# Fitting a helical minibinder to an MmcQ/YjbR protein

The surface covered by the binder was a patch of β-sheet, largely hydrophobic, bordered by aromatic loops and several lysines and arginines. It belonged to an MmcQ/YjbR family DNA-binding protein from Alphaproteobacteria.

Target sequence: MTREDLKAFCAALPQATHVVQWGNADVYKVGGKVFAIIGMAQSGASVTFKASDLAYEILSDSPGLRPAPYMASRGLKWIQHYDAPGLSDDSLRDHIAASYEMVLSGLSKKKRAALGL

Starting 66-residue binder: RRRLDEEIARLSPFDARIFALLLVSEGVFPTERRRREAERLYEEFVRSGSEASVHSVAKQIARLAE

This is the structural model for those sequences.
């Protein structure tokens, strides 16, 4: 996937908002909480997403993927896709969508109601 | 604290930014005052556009989350 493809996918998720930070990071949020960060990588774009406990265990050792450093000790399980082989385009879309759903489910009932989600 | 400071200092600028952002977005803070201060520090840093202080900001936010 190109960086444009990743951005379009994230932007299409319901109530997703977007901000550029750090000069060139595309940060996508739902209900004010981050679900994806898109940046530069050697082979195109990197993407950082939230993972379930199971996905974190499986993906942490996969080639082209790595845990976001020092977050797991704080209970924050996030994976970076930073290089090839990484995830297939379909799997990457699935994991970003799962990140979105996990972040959404963590919002208060009031916040979700305000978003219509 | 000294070990975490050293670990944060070893992060690339990109990873330090991700660390700070995710900690503000998802982190647990002992008090609401500390959470608001962490948010304020992050937003001021983003607004300033200074890349030279990213590790300092990450360390400060991490300390507030302790």
């Amino acid at each position: 996937m190109t960086r444009e493809d990743l951005k379009a996918f994230c932007a299409a998720l319901p109530q997703a908002t977007h901000v550029v930070q750090w000069g060139n990071a595309d940060v996508y949020k739902v209900g004010g909480k981050v679900f994806a960060i898109i940046g530069m990588a050697q082979s195109g774009a990197s993407v950082t997403f939230k993972a379930s406990d199971l996905a974190y265990e499986i993906l942490s050792d996969s080639p082209g993927l790595r845990p976001a450093p020092y977050m797991a000790s704080r209970g924050l399980k996030w994976i970076q896709h930073y290089d090839a082989p990484g995830l297939s385009d379909d799997s990457l879309r699935d994991h970003i969508a799962a990140s979105y759903e996990m972040v959404l489910s963590g919002l208060s009932k009031k916040k979700r109601a305000a978003l219509g989600l | 604290r000294r070990r975490l400071d050293e670990e944060i200092a070893r992060l690339s600028p990109f990873d330090a930014r991700i660390f700070a952002l995710l900690l503000v977005s998802e982190g647990v803070f002992p008090t609401e005052r500390r959470r608001r201060e962490a948010e304020r520090l992050y937003e001021e840093f983003v607004r300033s556009g200074s890349e030279a202080s990213v590790h300092s900001v990450a360390k400060q936010i991490a300390r507030l989350a302790e």

The binder's helix 2 lay across target Val34, Ile37 and Trp78. Helix 1 reached target Tyr70, while helix 3 met target Gln21 and Trp22. All structures and binding effects here were computed rather than measured. Each step mutated the incumbent, the best binder so far.

## Helix 2 and the sheet

The first step, Leu22 to Arg in helix 2, was predicted to impair binding severely. The leucine had rested against target Val34, Ile37 and Trp78, and the mutant could not be placed reliably. Burying a charge among those hydrophobic groups was probably costly.

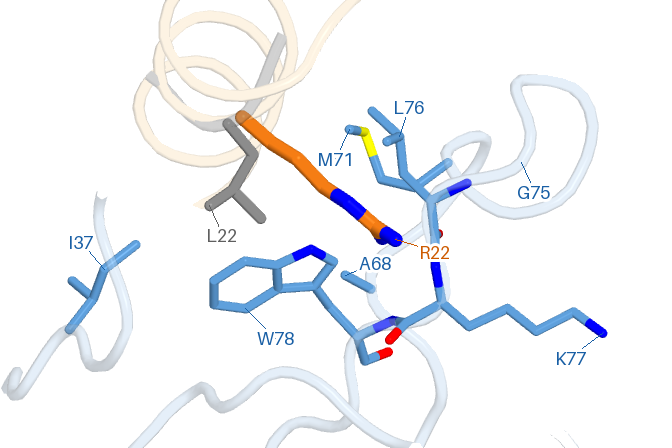
Leu22 to Arg, overlaid on the earlier pose, with the old side chain gray, the new one orange and target residues, including Ile37, Met71 and Trp78, blue. Here and below, any dashes link polar atoms that lie close in one sampled model; some don't hold up in repeat predictions, and the text doesn't count them.

With Leu23 to Ile and Glu26 to Phe, both in helix 2, the modelled interaction got weaker. Leu23 had only grazed the target, whereas Glu26 had lain against target Leu76 and Trp78 and formed a salt bridge with target Lys50. Phenylalanine could not supply that charge, but with two mutations and no dependable pose, the cause remained uncertain.

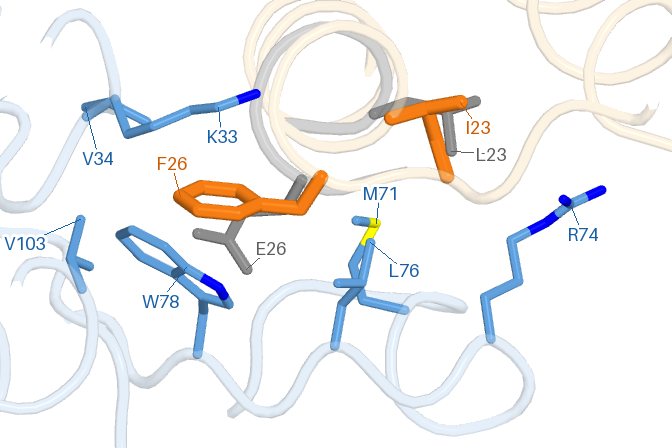
Leu23 to Ile and Glu26 to Phe, near target Met71, Arg74, Leu76 and Trp78.

## The Trp22 loop and neighbouring strands

Val54 to Phe, in helix 4, left predicted binding about the same. The valine had made no consistent contact. The new ring reached target Trp22, as did binder Phe14, but the added packing brought no clear benefit and was not kept.

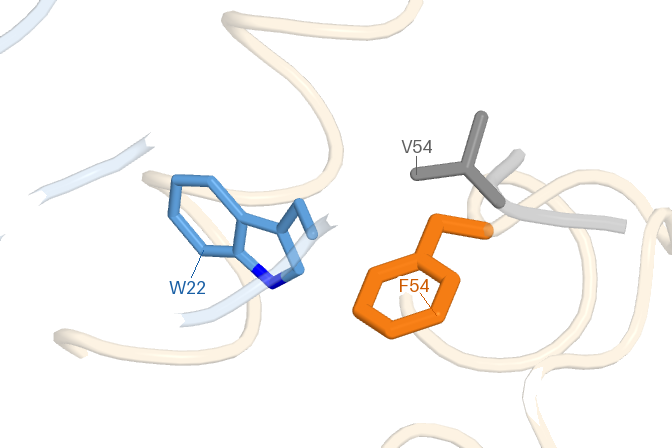
Val54 to Phe, beside target Trp22.

The next step combined Leu22 to Phe with Val46 to Ile, and the modelled interaction became much weaker. Val46, in helix 3, had touched target Gln21 and Trp22. A rigid ring at position 22 may have crowded the sheet, although no trustworthy pose emerged and neither mutation was tested alone.

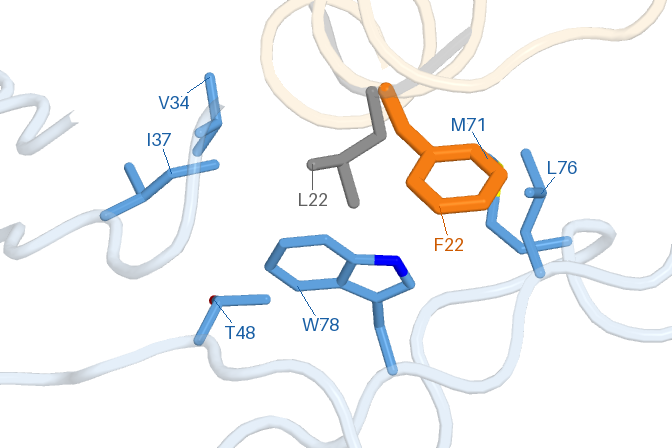
Leu22 to Phe, overlaid on the earlier pose among target Val34, Ile37 and Trp78.

Arg17 to Ala, in helix 2, was predicted to improve binding greatly, and this variant became the incumbent. Both side chains touched target Trp22. Binder Phe14 gained contact with that ring, while binder Asp15 lost its packing against target Pro69. Since the Phe14 contact had appeared earlier without benefit, it was an incomplete explanation. Removing a long, charged side chain plausibly let the helix settle more comfortably against the tryptophan.

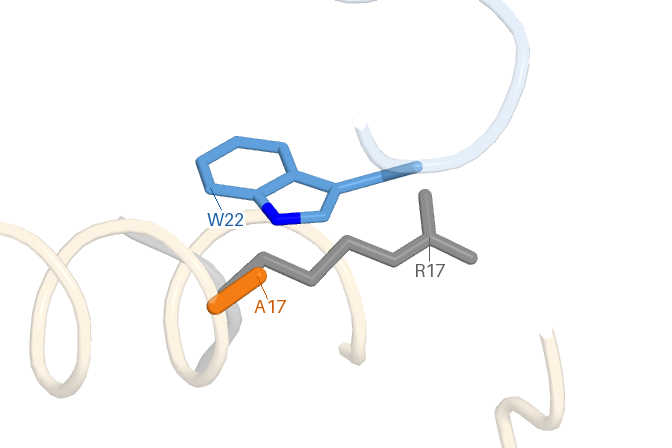
Arg17 to Ala, beside target Trp22.

## Helix 1 and the hydrophobic centre

Ile8 to Val, in helix 1, made no appreciable difference to the modelled interaction and was not retained. Shortening the side chain removed only a glancing contact with target Tyr70, which apparently contributed little.

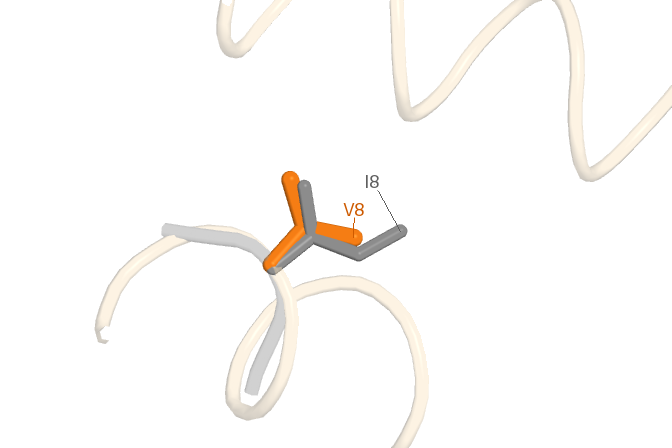
Ile8 to Val, with no target residue near enough to show.

Together, Leu21 to Ile in helix 2 and Phe45 to Leu in helix 3 were predicted to impair binding. Leu21 had nestled among target Trp22, Val27, Val34 and Ile37, but isoleucine, which branches nearer the backbone, only skimmed the sheet. Leu45 still touched target Trp22, though binder Tyr42 lost its hydrogen bond to that residue. New contacts around the loop apparently did not compensate.

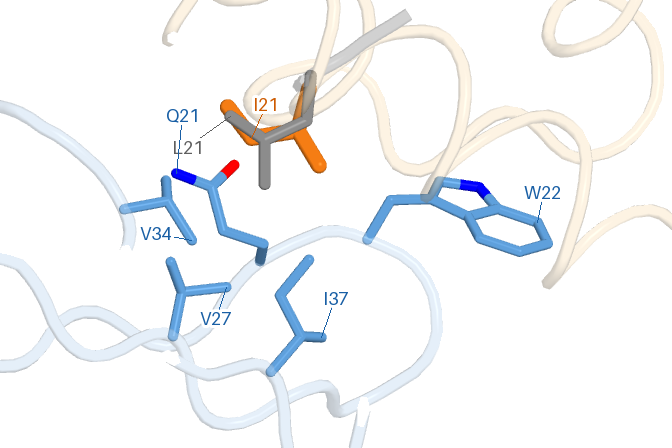
Leu21 to Ile, among target Trp22, Val27, Val34 and Ile37.

The modelled interaction weakened after Leu4 to Asp and Leu22 to Ala. In helix 1, Asp4 replaced a faint contact with a salt bridge to target Arg74 and a hydrogen bond to target Tyr70. Ala22, however, kept only target Met71, losing Val34, Ile37 and Trp78. The loss of central packing probably outweighed the polar gains at the edge.

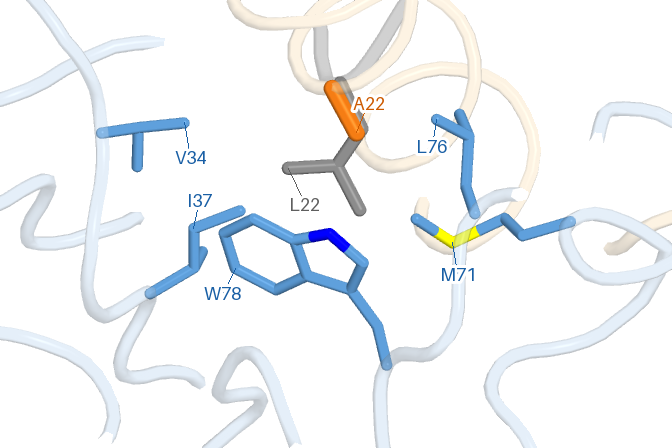
Leu22 to Ala, facing target Val34, Ile37, Met71 and Trp78.

Leu22 to Met, paired with Ala62 to Ser in helix 4, made the modelled interaction far weaker. Methionine retained all of leucine's partners, and Ser62 gained a hydrogen bond to target Arg74, so the contacts did not explain the decline.

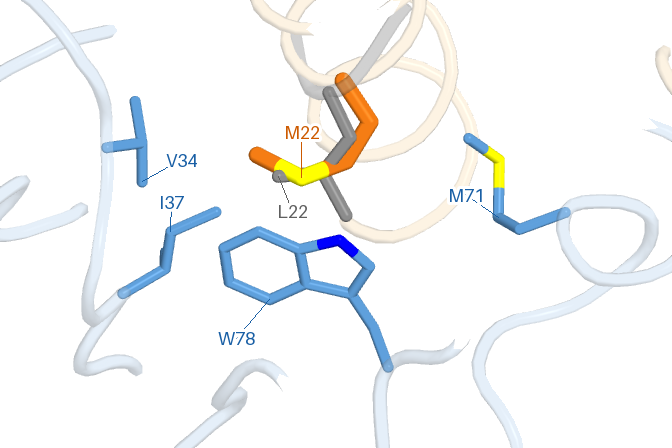
Leu22 to Met, against target Val34, Ile37, Met71 and Trp78.

## The rim at target Lys50 and Arg74

Phe14 to Trp and Glu26 to Asp, at opposite ends of helix 2, were predicted to improve binding, and both joined Ala17 in the incumbent. The larger ring kept target Trp22 and Gly39 as partners and added Ala25. Asp26 preserved the salt bridge to target Lys50 and gained a hydrogen bond to target Trp78. This step alone could not apportion the benefit.

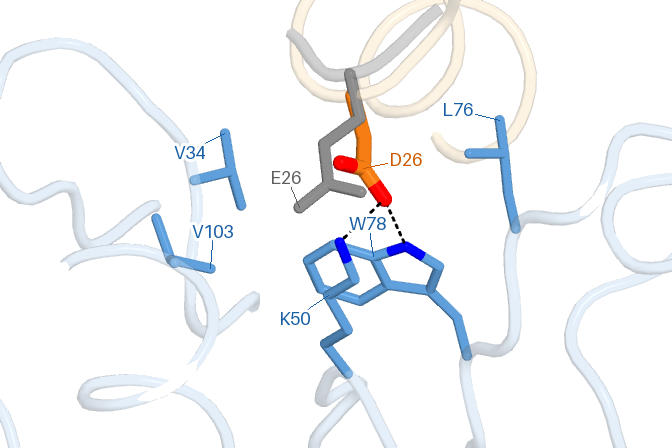
Glu26 to Asp, near target Lys50, Leu76 and Trp78.

With Leu4 to Arg and Glu66 to Phe, the modelled interaction grew stronger, and both mutations were carried forward. The binder's terminal residue, previously without a stable contact, now made a backbone hydrogen bond to target Arg74. Arg4 put a positive charge near that same arginine, normally an unfavorable arrangement. The hydrogen bond may have outweighed it, but the effects were not separated.

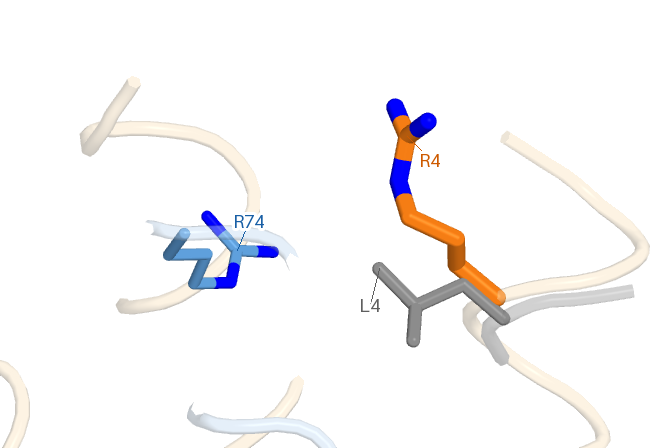
Leu4 to Arg, near target Arg74.

The reversal Asp26 to Glu was predicted to impair binding. The packing and the salt bridge to target Lys50 survived, but the hydrogen bond to target Trp78 disappeared. This single mutation isolated an advantage for aspartate, whose shorter chain presumably positioned the carboxylate to serve both partners.

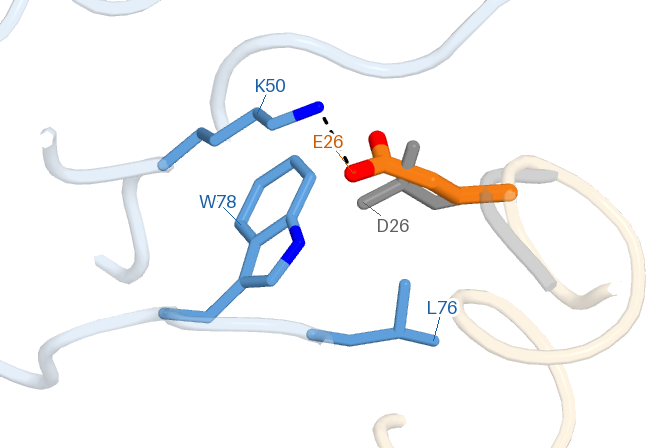
Asp26 to Glu, beside target Lys50, Leu76 and Trp78.

Asp26 to Ile with Phe66 to Asp weakened the modelled interaction sharply. Isoleucine still lay against target Leu76 and Trp78 but could make neither of aspartate's polar bonds. Asp66 lost the backbone hydrogen bond and scarcely reached target Arg74, despite its complementary charge. Binder Trp14 also left target Trp22, suggesting a wider disturbance.

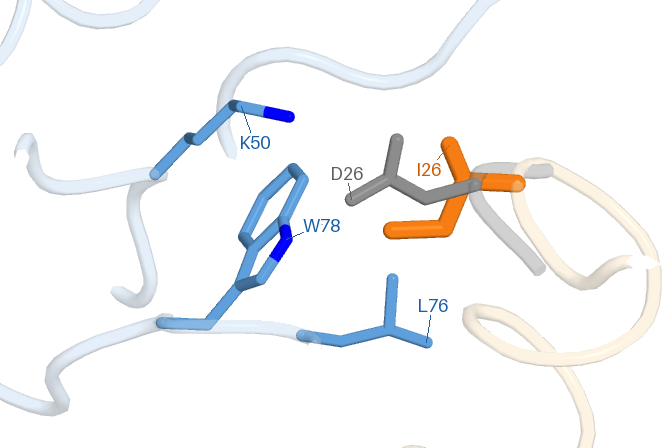
Asp26 to Ile, beside target Lys50, Leu76 and Trp78.

## The flanks of helix 2

Asp15 to Tyr and Phe19 to Val, both in helix 2, were predicted to impair binding greatly. Asp15 had formed a salt bridge with target Arg66 and a hydrogen bond with target Gln80; tyrosine merely leaned on target Pro69. The small valine hardly reached target Tyr70 and Met71, where the phenyl ring had packed. The binder shifted, perhaps because two neighbouring supports had gone at once.

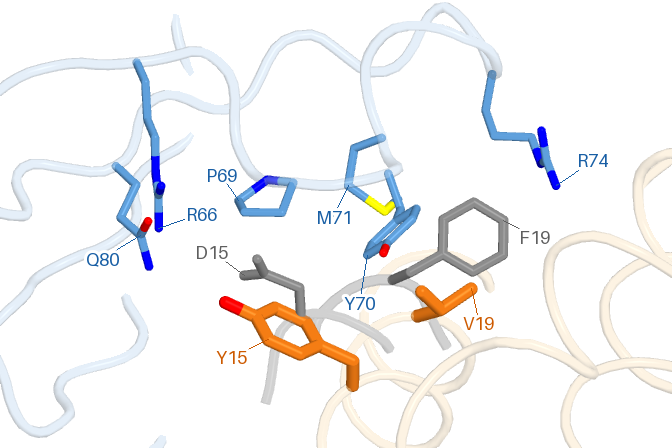
Asp15 to Tyr and Phe19 to Val, with target Arg66, Pro69, Tyr70, Met71 and Gln80.

After Ser25 to Tyr in helix 2 and Phe66 to Tyr, the modelled interaction was much weaker. Tyr66 kept the backbone bond to target Arg74. Tyr25 reached target Lys29 but gave up serine's hydrogen bond to the backbone of target Val34, and binder Leu22 lost target Val34 and Ile37. The bulkier residue at position 25 may have propped the helix off the sheet.

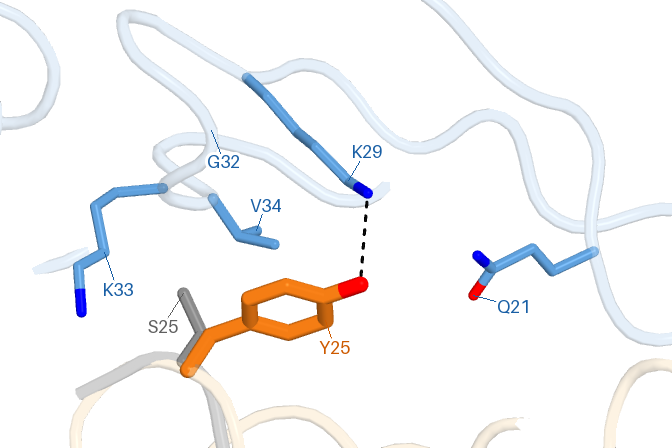
Ser25 to Tyr, near target Lys29, Lys33 and Val34.

Arg4 to Leu combined with Phe19 to Lys was predicted to impair binding. Leu4 removed the like charge near target Arg74 but made no lasting contact. Lys19 traded aromatic packing against target Tyr70 and Met71 for a hydrogen bond to that tyrosine's backbone. This was plausibly a poor exchange, although position 4 may also have contributed.

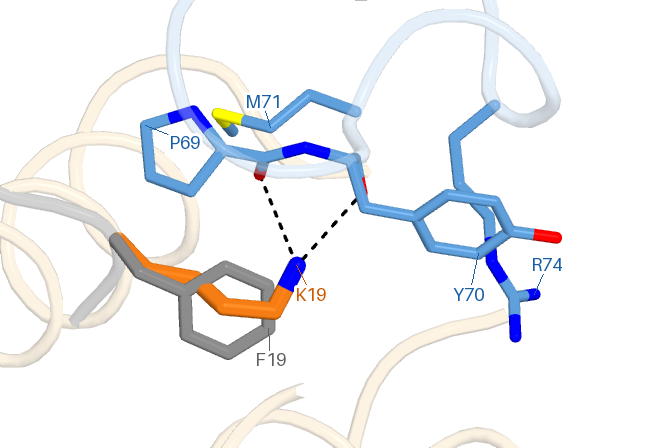
Phe19 to Lys, near target Pro69, Tyr70, Met71 and Arg74.

## The whole interface

The best design carried Leu4 to Arg, Phe14 to Trp, Arg17 to Ala, Glu26 to Asp and Glu66 to Phe. Its interface was predicted with confidence, and its modelled interaction was far stronger than that of the starting binder.

Final sequence: RRRRDEEIARLSPWDAAIFALLLVSDGVFPTERRRREAERLYEEFVRSGSEASVHSVAKQIARLAF

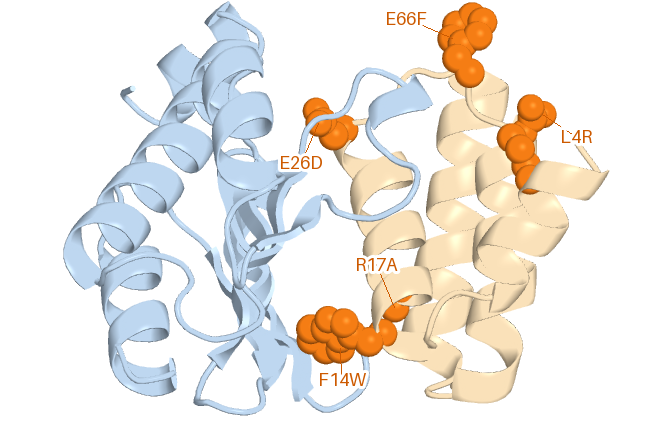
The final complex, with the target pale blue, the binder pale orange and the mutated side chains as orange spheres.

The predictions favored an interface carried by the binder's helix 2, with leucines at 21 and 22 on the hydrophobic sheet and phenylalanine at 19 against target Tyr70 and Met71. Around target Trp22, they favored a small alanine at 17, accompanied by aromatic residues at 14, 42 and 45. The preferred polar anchors were short: Asp15 for target Arg66 and Gln80, Ser25 for the backbone of target Val34, and Asp26 for target Lys50 and Trp78. Single mutations supported the choices at 17, 22 and 26; the other preferences, including Arg4 with Phe66, rested on paired mutations or contacts alone.

The changes to avoid, by these predictions, were replacing Leu22, placing bulky side chains at 17 or 25, and removing the ring at 19 or the acids at 15 and 26. Extra contacts at the rim did not rescue designs that had lost packing at the centre.